# Editing a nanobody against arsenate reductase

The target is arsenate reductase from Rhodobacterales.

Target sequence: MKIYGLKNCDTCRKALKSMEGSLMVDIRTDGMPEGLLEQAYAQFGSKLLNTRSTTWRGLSEEERGGEPLALLRAHPALMKRPLIERDGELFLGWDQNTRAALGVS

Starting nanobody, numbered sequentially rather than by an antibody scheme: DVQLVESGGGLVQPGGSLRLSCAASGDVTDFDAMGWYRQAPGKQRELVATIYDEGRTKYADSVKGRFTISRDNAKNTVYLQMNSLRPEDTAVYYCNALVDYSPETILDYWGQGTLVTVSS

Structure prediction before any mutation:
């Protein structure tokens, strides 16, 4: 089971501590596996895009209107964190619904 | 914890140049953005320049073309090269850093400031 996120992200650290045997992959330094971003976008759509992020606030109105997948490729920090992979399935975030789906209280 | 320490301020003549540095140390060093703000006496603090993790930069109109922000990620340091300085650039310059801590929370960190005085 892999947790894709950033070391400074509190919800990523909470997910890592809650899921025994999981590994954190830092998306800035380690990147993401080929095709994973596309798979995540296909499943989550625009929900994958973090419009509350510092990176989003730095974009122009023209850039914000661009295609979300292209934005995510150009700016990895725009991806909502954590993105969790378990046995080929993807989960996004660390809210109660995600925790329940992963069997974590 | 995080500390931001500014250096490089001082007294300079109009038309001169200064280079400010801001070194980050502590538990968090992989910031989503770093930047410079300034505050002249009796005025509100204003944005000067921001550099984002991917290298994108933004500048206040009043400094565009004269100031250049840059970052050395290996040293966790942000720089502000200030050229063609004017008396109106006189202010305390503050380093700022941002972390997207959670979906609801952006943490911001501030240095103590470094004084730049532009005067004959």
């Amino acid at each position: 089971m892999k947790i894709y996120g950033l070391k400074n992200c509190d919800t990523c650290r909470k997910a890592l501590k809650s899921m025994e045997g999981s590994l954190m992959v830092d998306i800035r330094t380690d990147g993401m596996p080929e095709g994973l971003l596309e798979q995540a976008y296909a499943q989550f759509g625009s929900k994958l895009l973090n419009t509350r992020s510092t990176t989003w606030r730095g974009l122009s109105e023209e850039e914000r209107g661009g295609e979300p997948l292209a934005l995510l490729r150009a700016h990895p920090a725009l991806m909502k964190r954590p993105l969790i992979e378990r046995d080929g399935e993807l989960f996004l975030g660390w809210d109660q619904n995600t925790r329940a789906a992963l069997g974590v209280s | 914890d995080v500390q931001l320490v500014e250096s490089g301020g001082g007294l300079v003549q109009p038309g001169g140049s200064l280079r400010l540095s801001c070194a980050a140390s502590g538990d968090v060093t992989d910031f989503d953005a770093m930047g410079w703000y300034r505050q002249a006496p009796g005025k509100q603090r204003e944005l000067v320049a921001t550099i984002y993790d991917e290298g994108r930069t933004k500048y206040a109109d009043s400094v565009k073309g004269r100031f250049t922000i840059s970052r050395d990620n290996a040293k966790n340091t942000v720089y502000l090269q200030m050229n063609s300085l004017r008396p109106e650039d006189t202010a305390v310059y503050y380093c700022n850093a941002l972390v997207d801590y959670s979906p609801e929370t952006i943490l911001d960190y501030w240095g103590q400031g470094t004084l730049v005085t532009v005067s004959s």

All structures and binding outcomes here come from prediction, and none has been measured.

## CDR3 and CDR1 around target Thr54

Round 1. If I106L is engineered into the starting binder, our first baseline, the target is predicted to find it an essentially unchanged partner. In CDR3, Ile106 rests against target Arg57, whereas leucine only grazes that residue and target Thr54. Moving the side-chain branch brings no apparent benefit, so isoleucine stays.

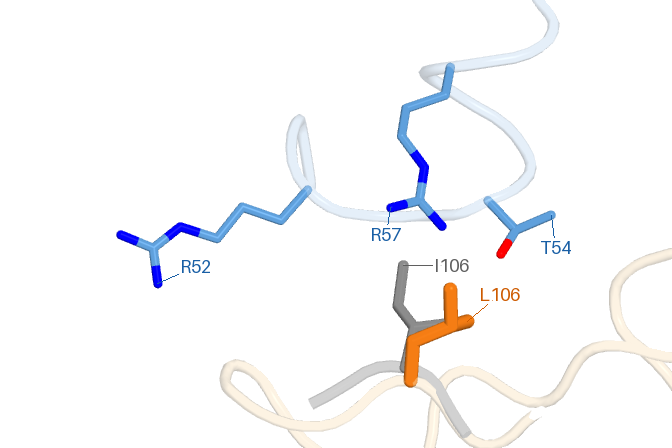
I106L, with the old side chain gray, the new one orange, and target Arg52, Thr54 and Arg57 blue. Dashes in these pictures mark polar contacts in a single prediction; the discussion ignores those that don't recur across predictions.

Round 2. Relative to the baseline, L98F makes the predicted interaction weaker. Leu98 in CDR3 lies against target Thr54, but with phenylalanine the binder cannot be placed reliably. The ring may be too bulky for this spot, and the edit is dropped.

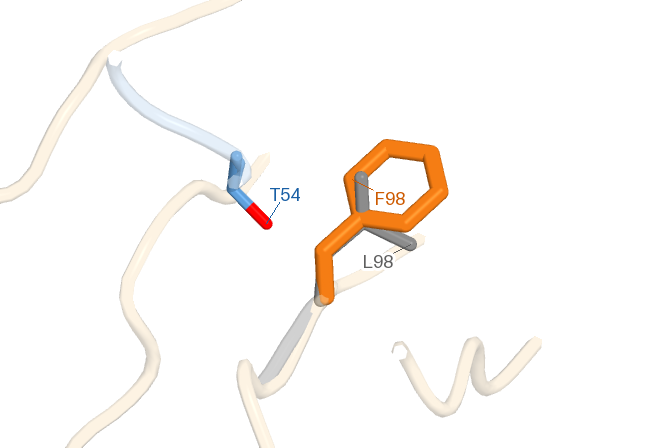
L98F beside target Thr54.

Round 3. The takeaway for D32I is that predicted binding deteriorates. Asp32 in CDR1 forms a salt bridge with target Arg28 and touches target Thr54. The isoleucine variant has no dependable binding geometry, plausibly because a hydrocarbon cannot replace the charge pair. Aspartate stays.

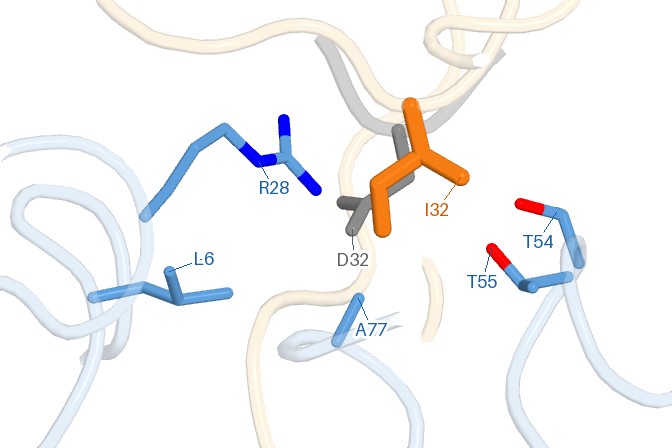
D32I near target Arg28, Thr54 and Thr55.

## Contacts across the three loops

Round 4. In this model, D53Q and Y101W together appear to leave the binder better at binding the target. In CDR2, Gln53 gives up aspartate's salt bridge to target Arg28 but still lies against it. In CDR3, Trp101 keeps the packing and backbone hydrogen bond with target Asp10, while losing tyrosine's additional hydrogen bond there.

Elsewhere, binder Lys58 gains a hydrogen bond to the backbone of target Arg57, and binder Asp30 no longer sits near the like charge of target Asp26. These shifts may outweigh looser contacts at binder Leu98 and Val99. Neither edit can be credited alone, and both enter the baseline.

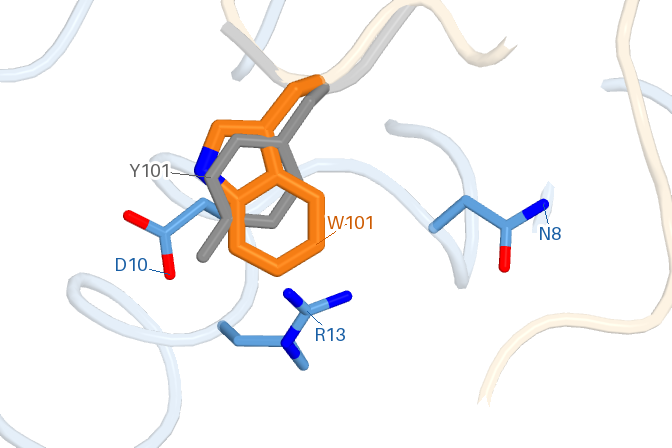
Y101W near target Asn8, Asp10 and Arg13.

Round 5. With R56S and P103R engineered in, the target is expected to find the binder a far looser partner. Arg56 in CDR2 touches target Gly58 and pairs with target Glu63, while Pro103 in CDR3 skims target Thr11, Asn50, Arg52 and Arg81. No convincing complex emerges for the variant. Losing the salt bridge, adding positive charge near arginines, or both could be responsible. Neither edit is kept.

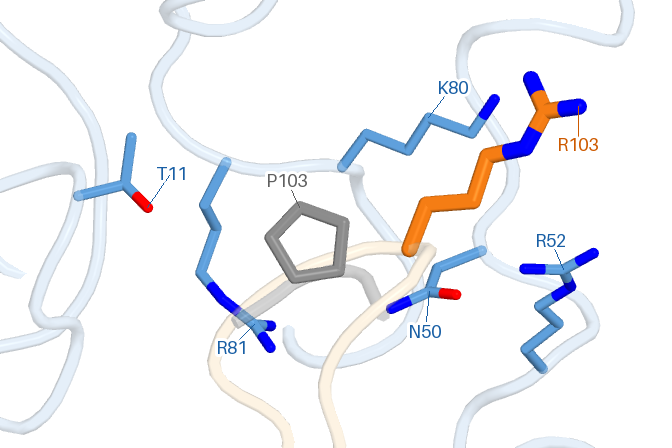
P103R near target Thr11, Asn50, Arg52 and Arg81.

Round 6. Compared with the baseline, V28Y makes the modelled interaction much weaker. Val28 in CDR1 only brushes target Asn8, yet tyrosine leaves the binder's placement uncertain. So light a contact does not explain the loss, though a large ring might disturb the loop. Valine stays.

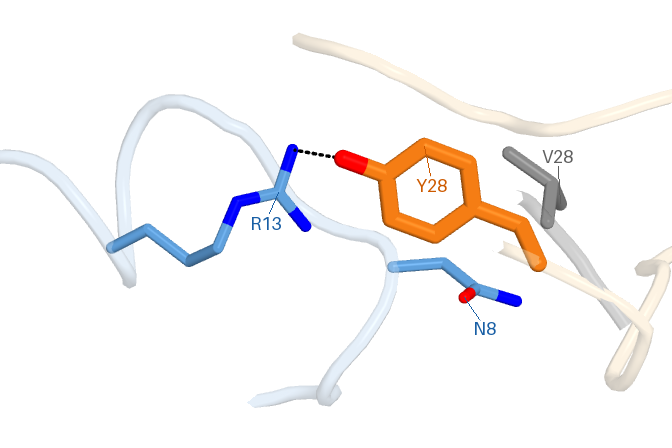
V28Y near target Asn8 and Arg13.

## CDR3 along target Asn8, Thr54 and Arg81

Round 7. For V99I, the result is that computed binding deteriorates. Valine and isoleucine both make only glancing contact with target Asn8, so the contacts offer no explanation. The baseline is unchanged.

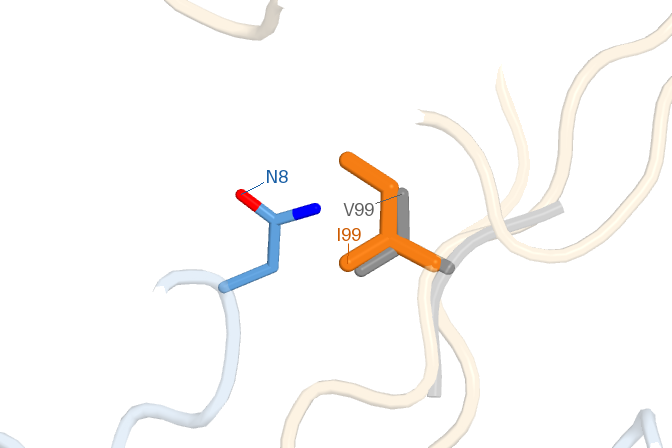
V99I beside target Asn8.

Round 8. In the model, L98A appears to make the binder far better at binding the target. Alanine, like the baseline's leucine, hardly reaches target Thr54 and Arg57, and the differences lie elsewhere. Binder Asp32 gains a hydrogen bond to target Asn8, binder Ala33 settles against target Thr54, and binder Tyr52 hydrogen-bonds to that threonine's backbone.

In exchange, binder Asp32 loses its packing with target Thr54, as do binder Tyr52 and Arg56 with target Gly58. A smaller side chain probably lets the neighbouring loops seat more favorably. Ala98 joins the baseline.

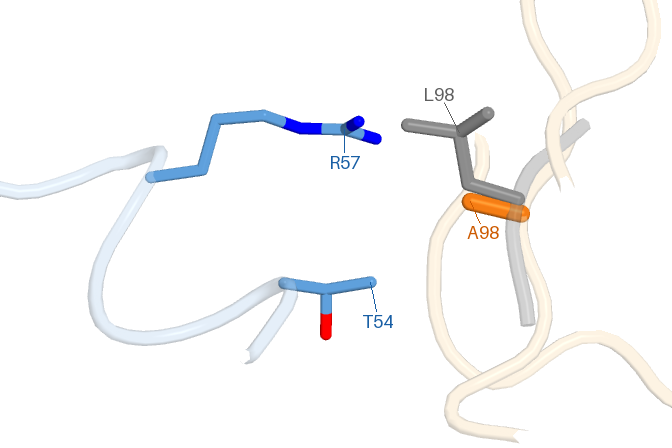
L98A near target Thr54 and Arg57.

Round 9. If S102D is introduced, the target is predicted to find the binder a looser partner. The backbone hydrogen bond from position 102 to target Arg81 survives, and binder Asp30 gains contact with target Lys7. However, binder Pro103 loses its packing against target Thr11, and binder Arg56 its hydrogen bond to the backbone of target Ala74. The new acid forms no salt bridge in return, and serine stays.

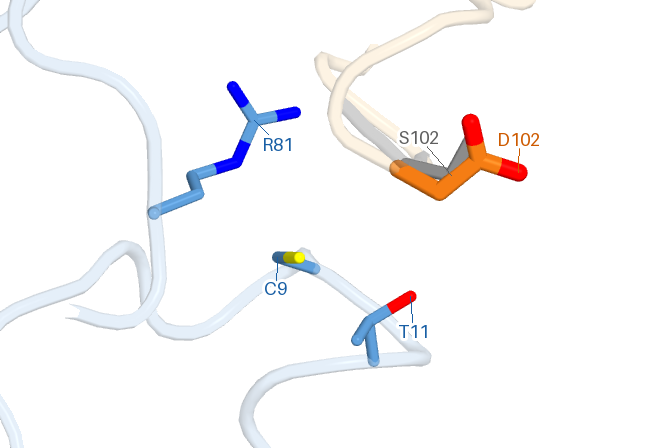
S102D near target Cys9, Thr11 and Arg81.

Round 10. Relative to the present baseline, V99I makes the predicted interaction stronger. Isoleucine now nestles against target Asn8, which valine only grazes. Binder Asp30 meets target Lys7, framework Leu47 meets target Gly58, and binder Asn96 hydrogen-bonds to target Arg57. Only L98A distinguishes this background from that of round 7, suggesting that the smaller neighbour lets the extra methyl group fit. Ile99 is carried forward.

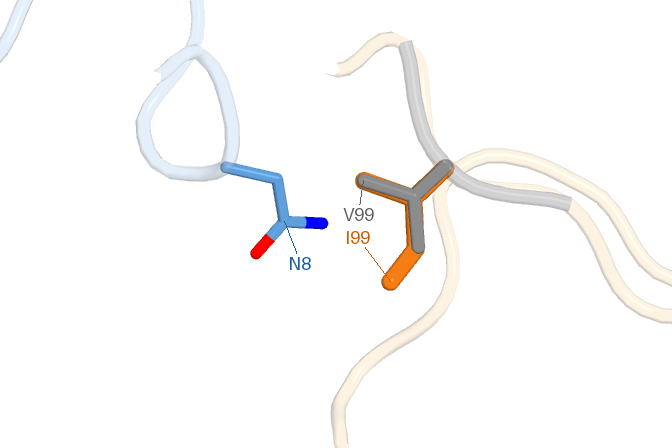
V99I with target Asn8.

## Polar side chains in the loops

Round 11. The takeaway for T29V is that predicted binding holds steady. Thr29 in CDR1 lightly touches target Asn8, and valine makes no lasting contact. The hydroxyl seems to contribute little, and the baseline stands.

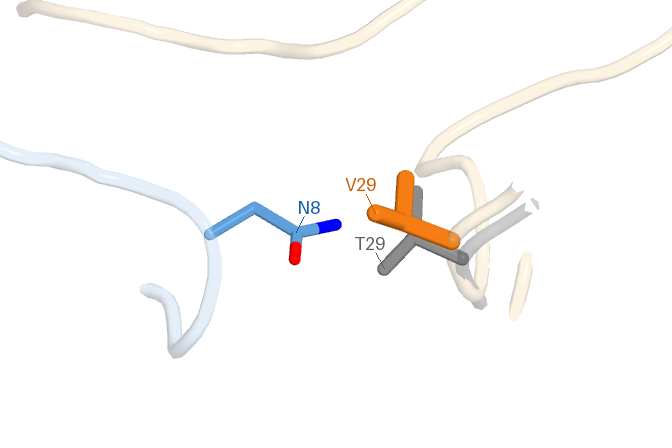
T29V near target Asn8.

Round 12. Modelled on the updated baseline, S102D appears to leave the binder worse at binding. The backbone bond to target Arg81 persists, and binder Glu104 gains a salt bridge with target Arg52, but binder Pro103 again loses its fit against target Thr11. That fit may matter more than the added charge pair. Serine is retained.

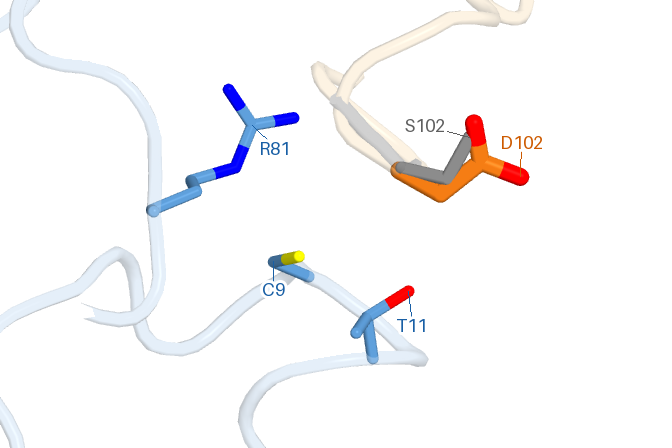
S102D with target Cys9, Thr11 and Arg81.

Round 13. If T29V and Y52F are made together, the target is expected to find the binder much the same partner. Val29 again lacks a stable contact. In CDR2, Phe52 loses tyrosine's hydrogen bond to the target Thr54 backbone but still lies against target Thr54 and Thr55, suggesting that the ring does most of the work. Neither edit is adopted.

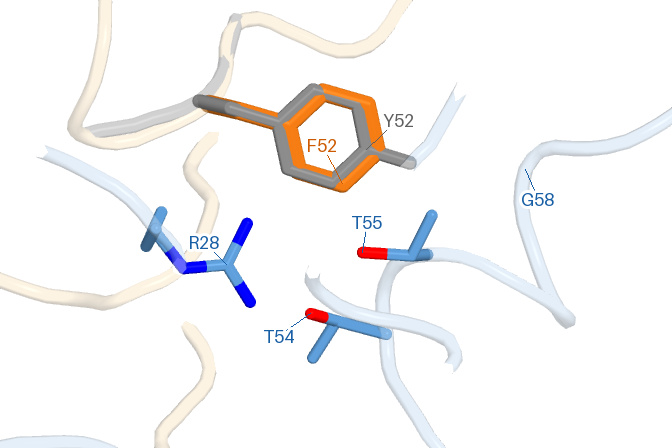
Y52F near target Thr54 and Thr55.

## CDR1 and CDR3 near target Asn8, Asp10 and Thr54

Round 14. Against the baseline, D32Y makes the computed interaction far weaker. Asp32 touches and hydrogen-bonds to target Asn8 while pairing with target Arg28, and the tyrosine variant finds no reliable placement. As with isoleucine, the likely lesson is that this site needs a compact acid. Asp32 stays.

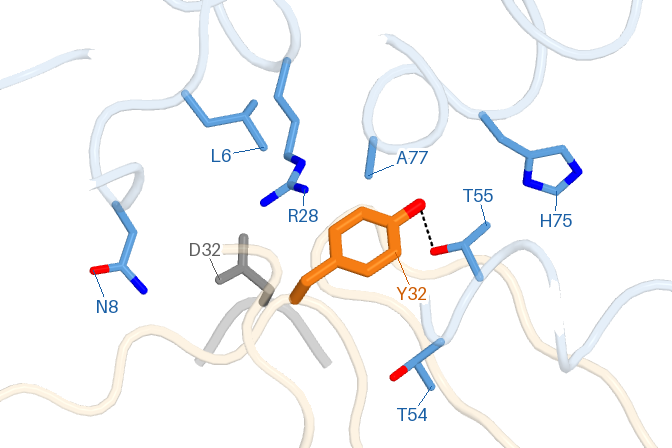
D32Y near target Asn8, Arg28 and Thr54.

Round 15. For A98P, the result is that predicted binding deteriorates sharply. Ala98 makes only marginal contact with target Thr54 and Arg57, and proline yields no trustworthy complex. Although small, proline restricts the backbone and removes its amide hydrogen, which could distort the base of CDR3. Alanine is retained.

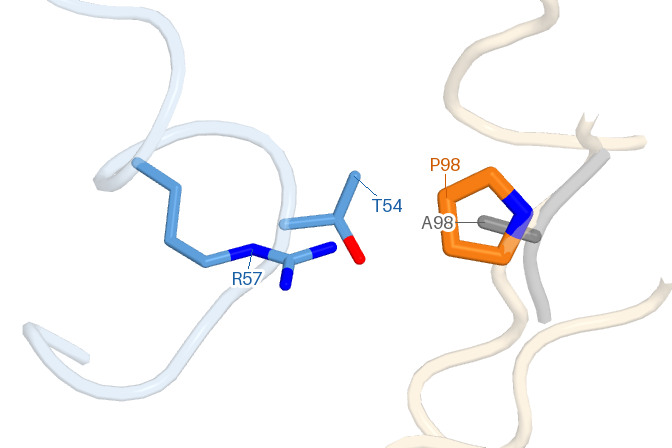
A98P near target Thr54 and Arg57.

Round 16. In this model, W101Y appears to leave the binder no better or worse at binding. Both residues lie against target Asp10 and bond to it backbone to backbone, though binder Asp30 loses its packing with target Lys7. Either ring seems adequate in this background, and tryptophan stays.

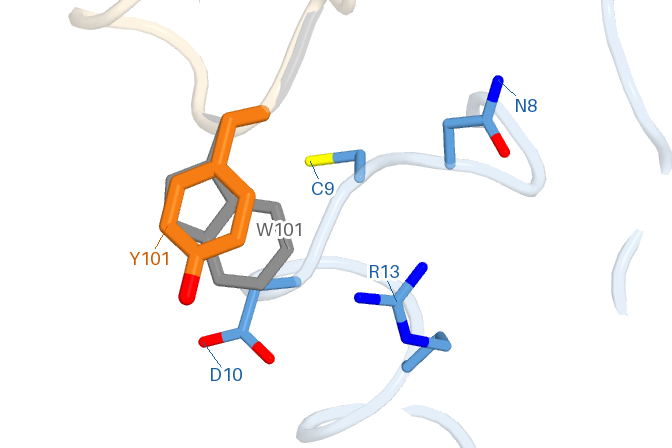
W101Y near target Asn8, Asp10 and Arg13.

## CDR2 and the middle of CDR3

Round 17. With Y52F and E104Y engineered in, the target is predicted to find the binder a looser partner. Phe52 keeps its packing but lacks the hydrogen bond to target Thr54, and binder Asp30 eases away from target Lys7. In CDR3, either residue at 104 only skims target Arg52. Round 13 casts suspicion on E104Y, but no variant isolates it. Both edits are dropped.

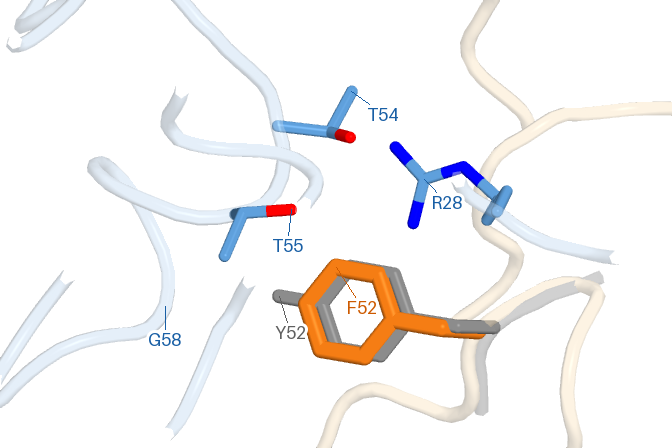
Y52F with target Arg28, Thr54 and Thr55.

Round 18. Relative to the baseline, K58T makes the modelled interaction neither stronger nor weaker. Lys58 in CDR2 forms a salt bridge with target Glu63, whereas threonine just brushes target Gly58. Binder Asp30 also loses its packing with target Lys7. The bridge seems dispensable, perhaps because water competes for its charges. Lysine remains.

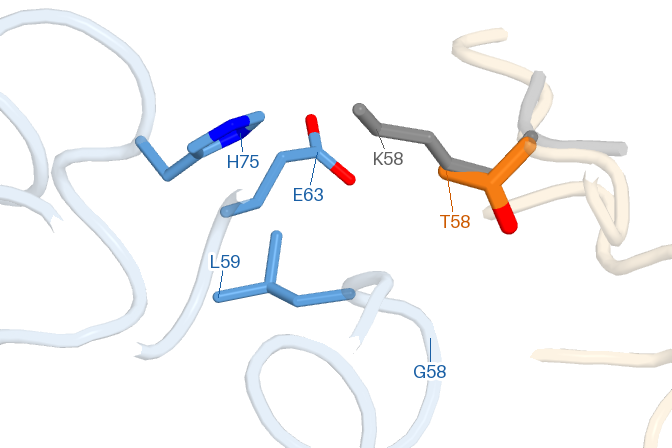
K58T near target Gly58 and Glu63.

Round 19. The takeaway for Y52F with S102D is that predicted binding deteriorates. Phe52 again lacks its hydrogen bond, while Asp102 keeps the backbone bond to target Arg81. Binder Glu104 pairs with target Arg52, but binder Asp30, Leu47 and Pro103 lose their packing against target Lys7, Gly58 and Thr11, respectively. The outcome resembles that of S102D alone, and neither edit is kept.

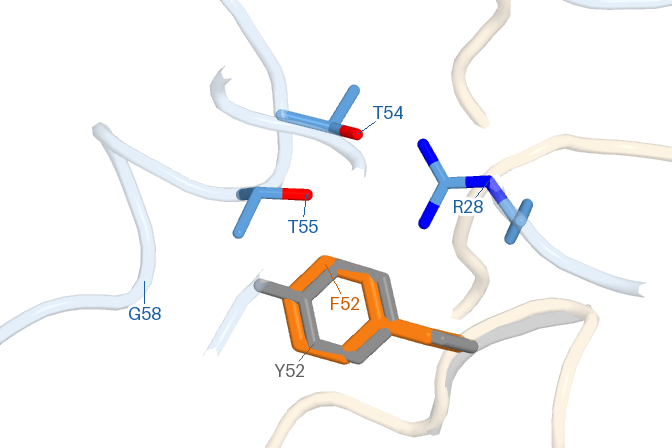
Y52F beside target Thr54, Thr55 and Gly58.

## The whole interface

The best design carries D53Q, L98A, V99I and Y101W. Its interface is confidently modelled, and it is predicted to bind far better than the starting nanobody.

Final sequence: DVQLVESGGGLVQPGGSLRLSCAASGDVTDFDAMGWYRQAPGKQRELVATIYQEGRTKYADSVKGRFTISRDNAKNTVYLQMNSLRPEDTAVYYCNAAIDWSPETILDYWGQGTLVTVSS

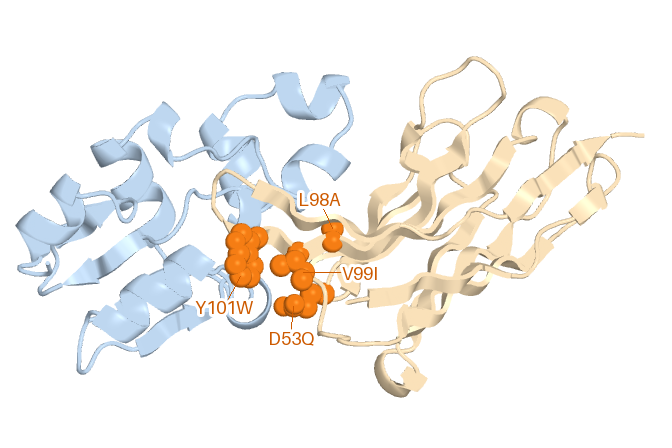
The final complex, with the target pale blue, the binder pale orange and side chains that differ from the start as orange spheres.

The predictions favor a compact acid at binder position 32, facing target Asn8 and Arg28. Binder Asp100, never edited, also pairs with that arginine and hydrogen-bonds to target Thr54 and Arg81. Nearby in CDR3, alanine is preferred at 98, and isoleucine helps at 99 with that alanine present. Binder position 52 appears to accept tyrosine or phenylalanine against target Thr54 and Thr55, and position 101 tyrosine or tryptophan against target Asp10. Binder Ser102 is worth preserving, as are Arg56 and Pro103, although those two were only changed together.

The models tolerate the substitutions tried at binder positions 29, 58 and 106. They disfavor tyrosine at 28, isoleucine or tyrosine at 32, phenylalanine or proline at 98, and aspartate at 102, even with a target arginine close by.